Q: What is the target?

A: A PPC domain-containing protein from Actinomycetota, possibly a single domain of it. Its site spans a helix and neighbouring strands and loops, mixing acidic and hydrophobic side chains.

Q: The target sequence is: MYTRKYKVNRQKVHYVKFDKDTYLLESLTEYAINNKIKTAEISFIGAVQNLNVVYFNQETKEYEDHFFDGGFEVLSGLGNITLFENKPLVHIHISVSDKDGKAFGGHLVNGTKIWLIEAIIKQPTFIGKNYINRYFDEELCLNVWND

The starting antibody Fv, our first baseline, is: VH: EVQLVQSGPELKKPGASVKVSCKASGYEIDVYDMNWVRQAPGQGLEWMGWIQMDIRKLTYADDFKGRFVFSLDTSVSTAYLQISSLKAEDTAVYYCERLYDYPNWGQGTLVTVSS VL: DIQVTQSPSSLSASVGDRVTITCITSTDVNNRLNWYQQKPGKVPKLLISGGRFLEPGVPSRFSGSGSGTDFTLTISSLQPEDVATYYCLQLTLNSGTFGQGTKVEIK

Backbone model:
Amino acid sequence: MYTRKYKVNRQKVHYVKFDKDTYLLESLTEYAINNKIKTAEISFIGAVQNLNVVYFNQETKEYEDHFFDGGFEVLSGLGNITLFENKPLVHIHISVSDKDGKAFGGHLVNGTKIWLIEAIIKQPTFIGKNYINRYFDEELCLNVWND
Amino acid sequence: EVQLVQSGPELKKPGASVKVSCKASGYEIDVYDMNWVRQAPGQGLEWMGWIQMDIRKLTYADDFKGRFVFSLDTSVSTAYLQISSLKAEDTAVYYCERLYDYPNWGQGTLVTVSS
Amino acid sequence: DIQVTQSPSSLSASVGDRVTITCITSTDVNNRLNWYQQKPGKVPKLLISGGRFLEPGVPSRFSGSGSGTDFTLTISSLQPEDVATYYCLQLTLNSGTFGQGTKVEIK
């Protein structure tokens, strides 16, 4: 188990509406870079015009694409911002529903086009200027929290 | 304003190497995915491969596995295409293309390979 | 790699004509298909993304349709400035393929 415990000095909370016809993960990532966000919690709801997610195959240790055309309700977008190679990495898992109410989702990747996204980003500052970093884990073949 | 500015034309002999640069401005180069595309004189477009920035993955089309290498230097906001063991059939214009929001093409880099 | 068959290879039409260009992919690409325009001596320009999304600044006479493996670019009323070569590109996680191109001329 990897664990870090920090005392929060202050917390900045961002309320962001992302525009129709822009791209979801790219917009979140640019927002994080432009606002110098190094550690945060993200949640959002809304609607998208398509969905690009991947699934990590634990046997092959490779990503598989799950790409869908069509409008979807975003039931939950949940994730975090932490550092990888000294830059913000936005890590999101998203769930959506289709016109029939069937739910599905995955690991959000680039190319998901927004209809409407309302996001809340909780950005703490910590006493001691501590940050959570990711490193490549050779056993898991994923970038995970580590020192 | 988003711009992709590529390095100038190259004249090379068979067997040499070349490194084409694609410098991004107006955005963070490692946010948006990037295609590399080739166009031989009088021919159509060929997809060489792409860099998927979000999952940190390089993908090459079958015909471009081996002698063609994509790389990225975020400290200078520049993507690179390196071609080794140049052949006459590598004579072409090489493009970088930024994907998704306001897709943008570099102006192209002519690489000429002749003896 | 996924195969893309683009047709016709060339066409000649009058100003005001409706023009259609098709791309057929060897497998379902989940509407991940782009349409590009390349005028002589110019860099390519994206017209349509996701099989159907018109890019900003592209005239409304251009439209994209289709799904699965069959995709169509339509020019509802051909204009002189539409003389170009048109390409489709399928782009999935592990594969990308341009069509061979369609040269459009005014007769």

How should I read your answers?

A: Every structure and binding outcome here is computed, not measured. H: and L: mark the antibody's heavy and light chains, each numbered sequentially. Unprefixed residues are the target's.

Q: Take H:Tyr100Gly with L:Thr92Gln. The tyrosine, in CDR-H3, rests against Tyr23, Asn110 and Gly111, while the threonine grazes Asp65 and Phe67. Does binding improve?

A: Yes, predicted binding improves, and this mutant becomes the baseline. The glycine only brushes Tyr23, and the glutamine stays as peripheral as the threonine. Removing the ring may let the loop settle, but neither mutation is isolated.

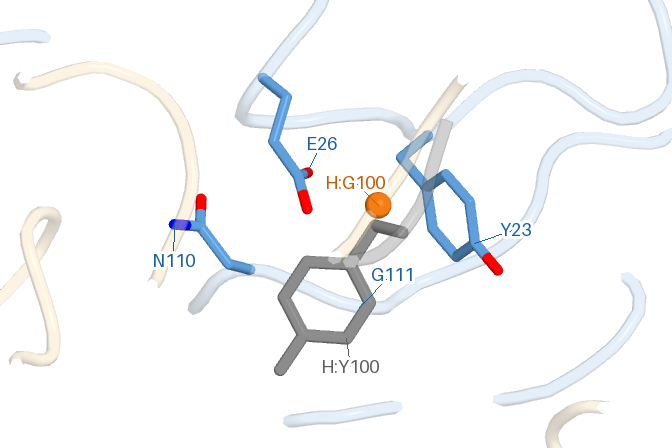
H:Tyr100Gly near Tyr23, Glu26, Asn110 and Gly111, with the old side chain gray, the new orange and target residues blue. Each close-up shows one of several predicted models, with close polar atoms joined by dashes; the discussion ignores those that don't recur across predictions.

Q: Does H:Gly100Ala, at that light contact with Tyr23, at least match the baseline?

A: No, it falls short in the predictions. Alanine hardly reaches Tyr23 either, and neighbouring H:Asp101 loses contact with Thr22. The loop may need glycine's backbone freedom.

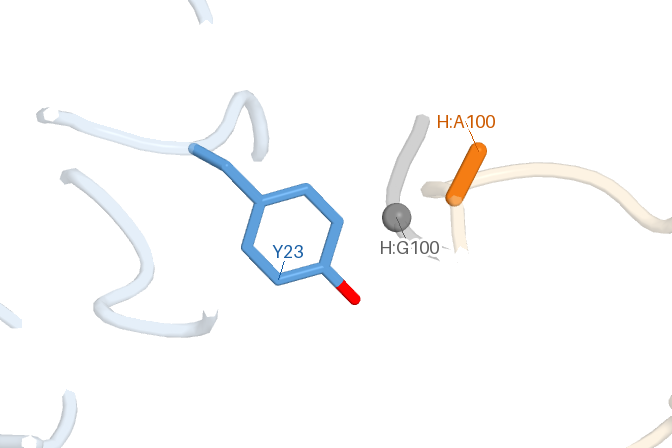
H:Gly100Ala beside Tyr23.

Q: Consider H:Val31Tyr, H:Tyr32His and H:Gly100Ile. In CDR-H1, the valine touches Glu26, Thr29 and Glu30 and makes a backbone hydrogen bond to Asn110, while the tyrosine contacts both glutamates, bonding to Glu30. The glycine skims Tyr23. Better or worse?

A: Worse, by prediction. H:Tyr31 reaches Lys87 and Pro88 but gives up Asn110, histidine loses Glu30, and isoleucine meets Tyr23 and Gly111. H:Asp30 also nears the like-charged Glu85. Added bulk may displace the loops, though no single mutation can be blamed.

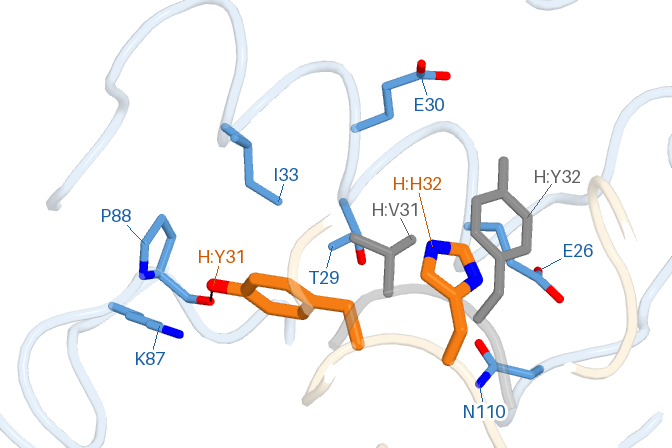
H:Val31Tyr and H:Tyr32His with Glu26, Thr29, Glu30, Lys87, Pro88 and Asn110.

Q: H:Tyr32Ala replaces that Glu30 partner, and L:Arg32Gln replaces a CDR-L1 arginine lying against Phe67. Do they reduce binding?

A: No, predicted binding holds, and the baseline stays. Alanine loses Glu30, and H:Val31 lets go of Thr29 and Asn110. Glutamine keeps Phe67 and adds a hydrogen bond to Asn52, so gains and losses may cancel.

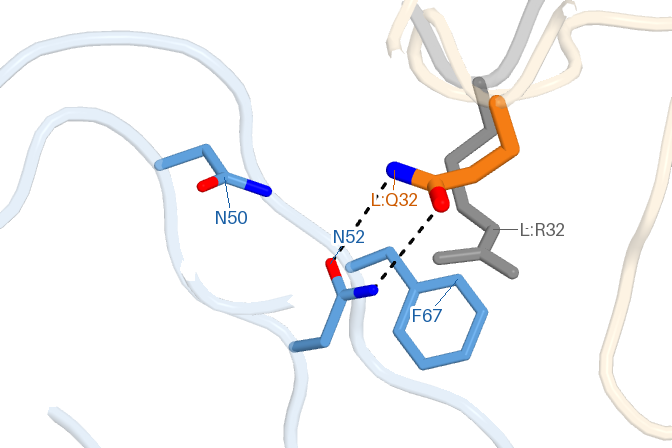
L:Arg32Gln with Asn50, Asn52 and Phe67.

Q: L:Phe53, in CDR-L2, sits against Gln49 and Lys113. Would you expect L:Phe53Val to destabilise the complex?

A: Yes, the modelled complex is much less stable. Valine scarcely reaches Lys113, and L:Arg52 loses its hydrogen bond to the Gln49 backbone. The ring probably both covers these long side chains and positions its neighbour.

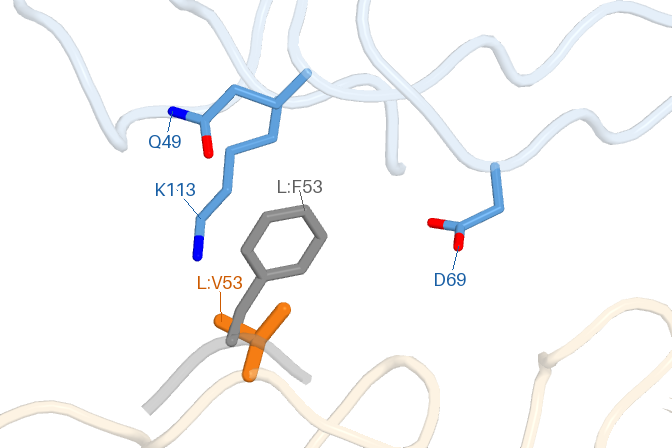
L:Phe53Val with Gln49, Asp69 and Lys113.

Q: H:Tyr27 just brushes Glu30. How does H:Tyr27Arg alter recognition?

A: Predicted recognition is essentially unchanged, so the tyrosine stays. Arginine forms a salt bridge with Glu30, but an ion pair at the rim may barely repay the cost of shedding water.

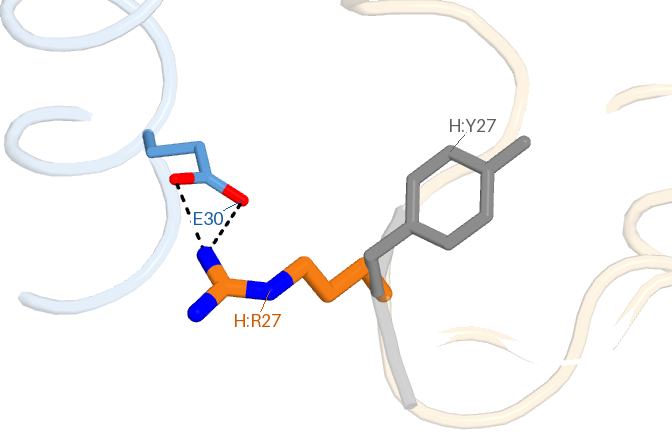
H:Tyr27Arg beside Glu30.

Q: Now H:Asp54Gly, L:Ser49Asn and L:Phe53Val. The CDR-H2 aspartate touches Leu25, Val109 and Asn110, hydrogen bonding to the Asn110 backbone. The framework serine grazes Tyr23 and Lys113, and the phenylalanine covers Gln49 and Lys113. Does binding improve?

A: No, predicted binding declines sharply. Asparagine bonds to Tyr23, but glycine loses the Asn110 bond, and the light chain loosens around Gln49, Phe67 and Asp69. L:Phe53Val is already very costly alone, so glycine's share is unclear.

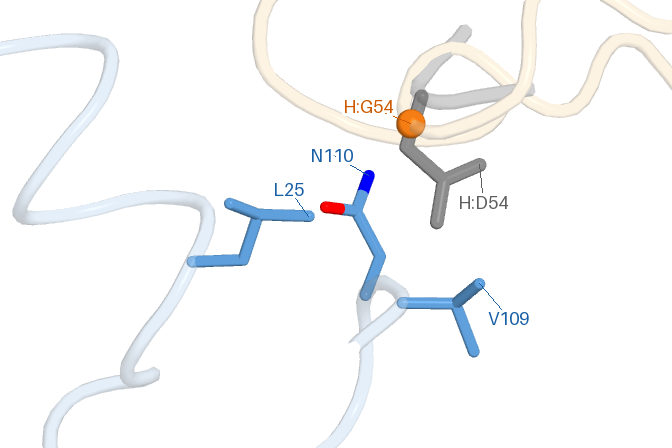
H:Asp54Gly with Leu25, Val109 and Asn110.

Q: H:Asp101 lies against Thr22 and Tyr23. Is H:Asp101Arg at least as good as the baseline?

A: Yes, it is predicted to match it, though it is not carried forward. Arginine touches the same residues, suggesting that the sign of the charge matters little here.

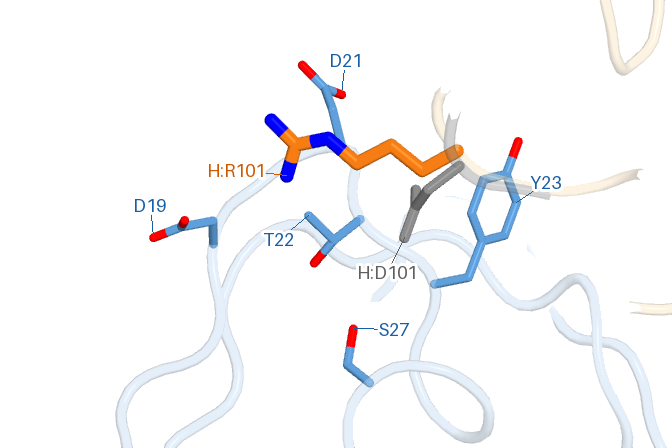
H:Asp101Arg with Asp21, Thr22, Tyr23 and Ser27.

Q: H:Asp33 contacts and hydrogen bonds to Asn110. Would H:Asp33Asn bind better or worse?

A: Better, by prediction, and it becomes the baseline. Its contacts are the same, so they don't explain the gain. A neutral amide may be cheaper to bury than a carboxylate while supplying the same bond.

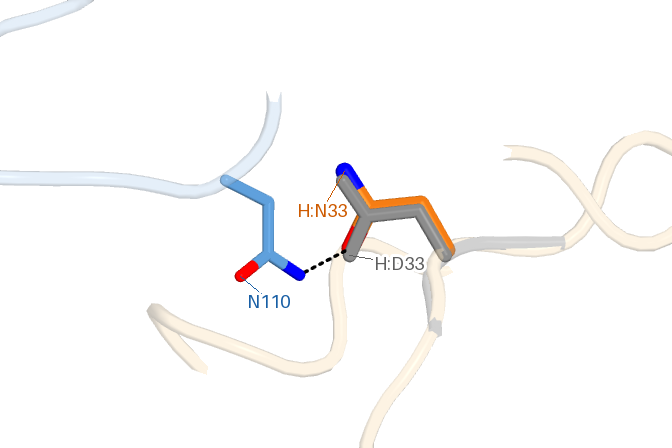
H:Asp33Asn beside Asn110.

Q: H:Tyr32Phe removes the hydroxyl from the ring bonding to Glu30, and H:Asp54Thr replaces the aspartate bonding to the Asn110 backbone. Do they reduce binding?

A: Yes, they reduce predicted binding. Phenylalanine still touches Glu26 and Glu30 but loses the bond. Threonine bonds to Asn110, though no longer to its backbone, and H:Asp101 approaches the like-charged Glu30. Any of these could contribute.

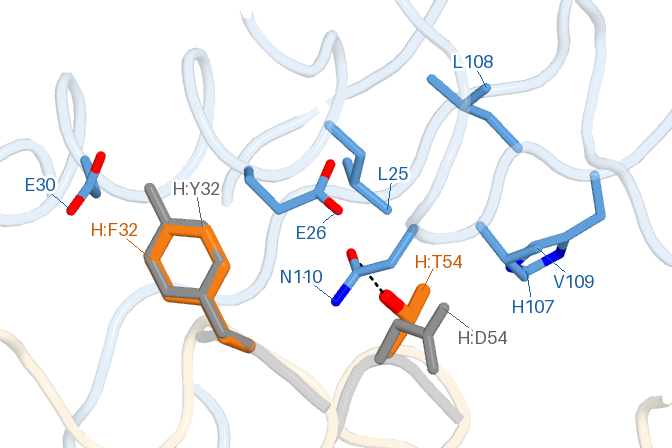
H:Asp54Thr and H:Tyr32Phe with Leu25, Glu26, Glu30, Val109 and Asn110.

Q: Would H:Asp54Leu alone, at that contact with Val109 and Asn110, destabilise the complex?

A: Yes, a large destabilisation is predicted. Leucine finds hydrophobic company in Leu25, Leu89 and Val109, but the Asn110 backbone bond disappears, and H:Asn33 loses its bond to Asn110 too. The polar anchor apparently outweighs the extra packing.

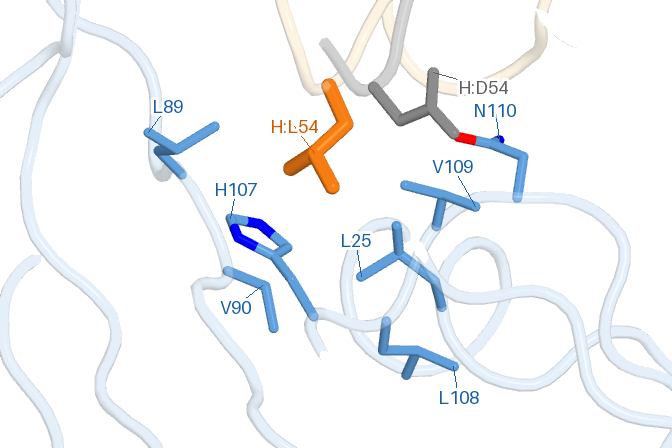
H:Asp54Leu with Leu25, Leu89, Val109 and Asn110.

Q: Take H:Asp30Phe, H:Asp101Asn and H:Tyr102Gln. The first aspartate forms a salt bridge with Lys87, the second touches Thr22 and Tyr23, and the tyrosine has no lasting contact. How does recognition change?

A: Predicted recognition improves, making this the baseline. Phenylalanine lies against Ile33 and Lys87, asparagine adds hydrogen bonds to Ser27 and the Tyr23 backbone, and glutamine stays clear of the target. Lys87 loses its salt bridges, including one with H:Glu28, but bonds to framework H:Thr74. Both the packing and the new bonds may help; the credit cannot be divided.

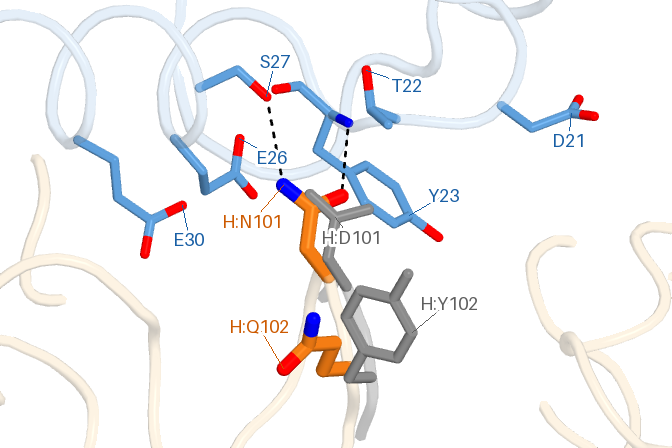
H:Asp101Asn and H:Tyr102Gln with Thr22, Tyr23, Glu26 and Ser27.

Q: Consider H:Arg56Phe, H:Asn101Leu and L:Phe53Trp. The arginine touches Phe84 and pairs with Glu85, the asparagine bonds to Tyr23 and Ser27, and the phenylalanine covers Gln49 and Lys113. Does binding improve?

A: No, predicted binding is on a par, and the baseline stays. H:Phe56 trades the salt bridge for contact with Leu89, and leucine forfeits both hydrogen bonds. Tryptophan keeps the old contacts, reaches Asn50 and bonds to Gln49, perhaps offsetting those losses.

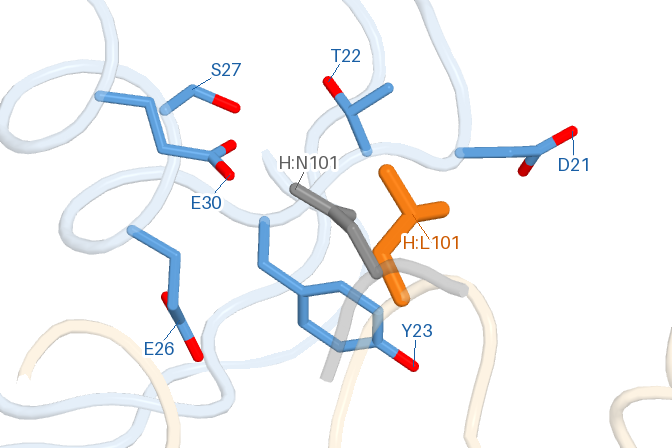
H:Asn101Leu with Thr22, Tyr23 and Ser27.

Q: What about H:Phe30Ser, H:Asn101His and L:Asn31Asp? The old residues respectively cover Ile33 and Lys87, bond to Tyr23 and Ser27, and bond to Asp69. Does this mutant at least equal the baseline?

A: No, it is predicted to fall short. Serine makes no steady contact, histidine keeps only its packing against Tyr23, and aspartate puts negative charge beside Asp69. Each is a plausible cause.

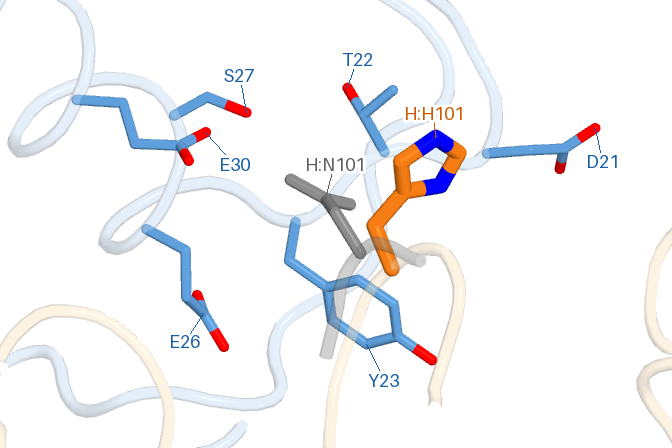
H:Asn101His with Thr22, Tyr23 and Ser27.

Q: H:Asp54Glu lengthens the Asn110 partner, and L:Leu93Trp replaces a CDR-L3 leucine touching Val54, Tyr63, Glu64, Asp65 and Phe67. Better or worse?

A: Neither; predicted binding is about the same, so the baseline stays. Glutamate preserves the Asn110 backbone bond and adds another to that residue, consistent with a carboxylate suiting this spot. Tryptophan gains Val109 but leaves Tyr63 and Glu64.

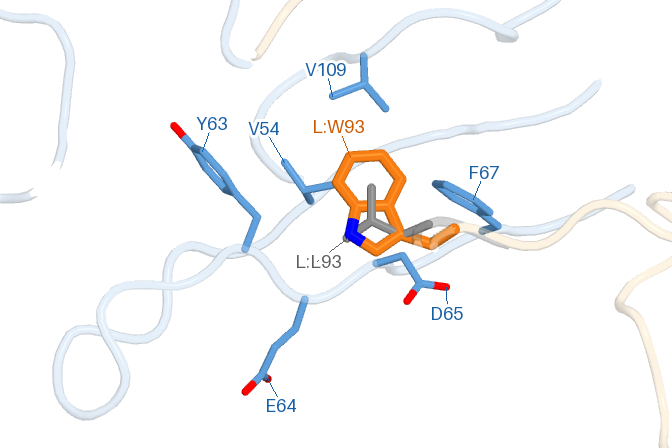
L:Leu93Trp with Val54, Tyr63, Glu64, Asp65, Phe67 and Val109.

Q: Which design is best overall?

A: The one carrying H:Asp30Phe, H:Asp33Asn, H:Tyr100Gly, H:Asp101Asn, H:Tyr102Gln and L:Thr92Gln. It is predicted to bind far better than the start, with a confidently modelled interface.

Its sequence is: VH: EVQLVQSGPELKKPGASVKVSCKASGYEIFVYNMNWVRQAPGQGLEWMGWIQMDIRKLTYADDFKGRFVFSLDTSVSTAYLQISSLKAEDTAVYYCERLGNQPNWGQGTLVTVSS VL: DIQVTQSPSSLSASVGDRVTITCITSTDVNNRLNWYQQKPGKVPKLLISGGRFLEPGVPSRFSGSGSGTDFTLTISSLQPEDVATYYCLQLQLNSGTFGQGTKVEIK

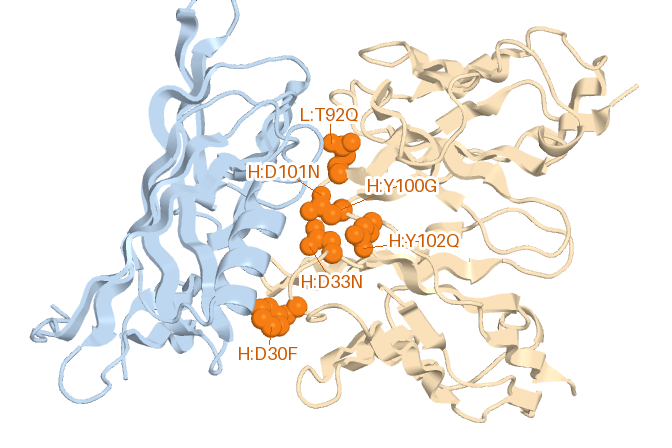
The final complex, with the target pale blue, the binder pale orange and side chains that differ from the start as orange spheres.

Q: What does this target want from a binder?

A: The predictions favor polar partners for Asn110, with a neutral amide at H:33 and a carboxylate at H:54. They also favor an aromatic ring at L:53 against Gln49 and Lys113, and glycine at H:100.

With less certainty, since these positions change only alongside others, they favor phenylalanine at H:30 over Ile33 and Lys87, valine and tyrosine at H:31 and H:32 against the helix, and asparagine at the fairly tolerant H:101. Leucine or tryptophan appears acceptable at L:93, by Val54 and Phe67.

They argue against shrinking L:53 to valine, putting leucine at H:54, adding even a methyl at H:100 and, more tentatively, placing an acid beside Asp69. An extra salt bridge at the rim brings no predicted gain.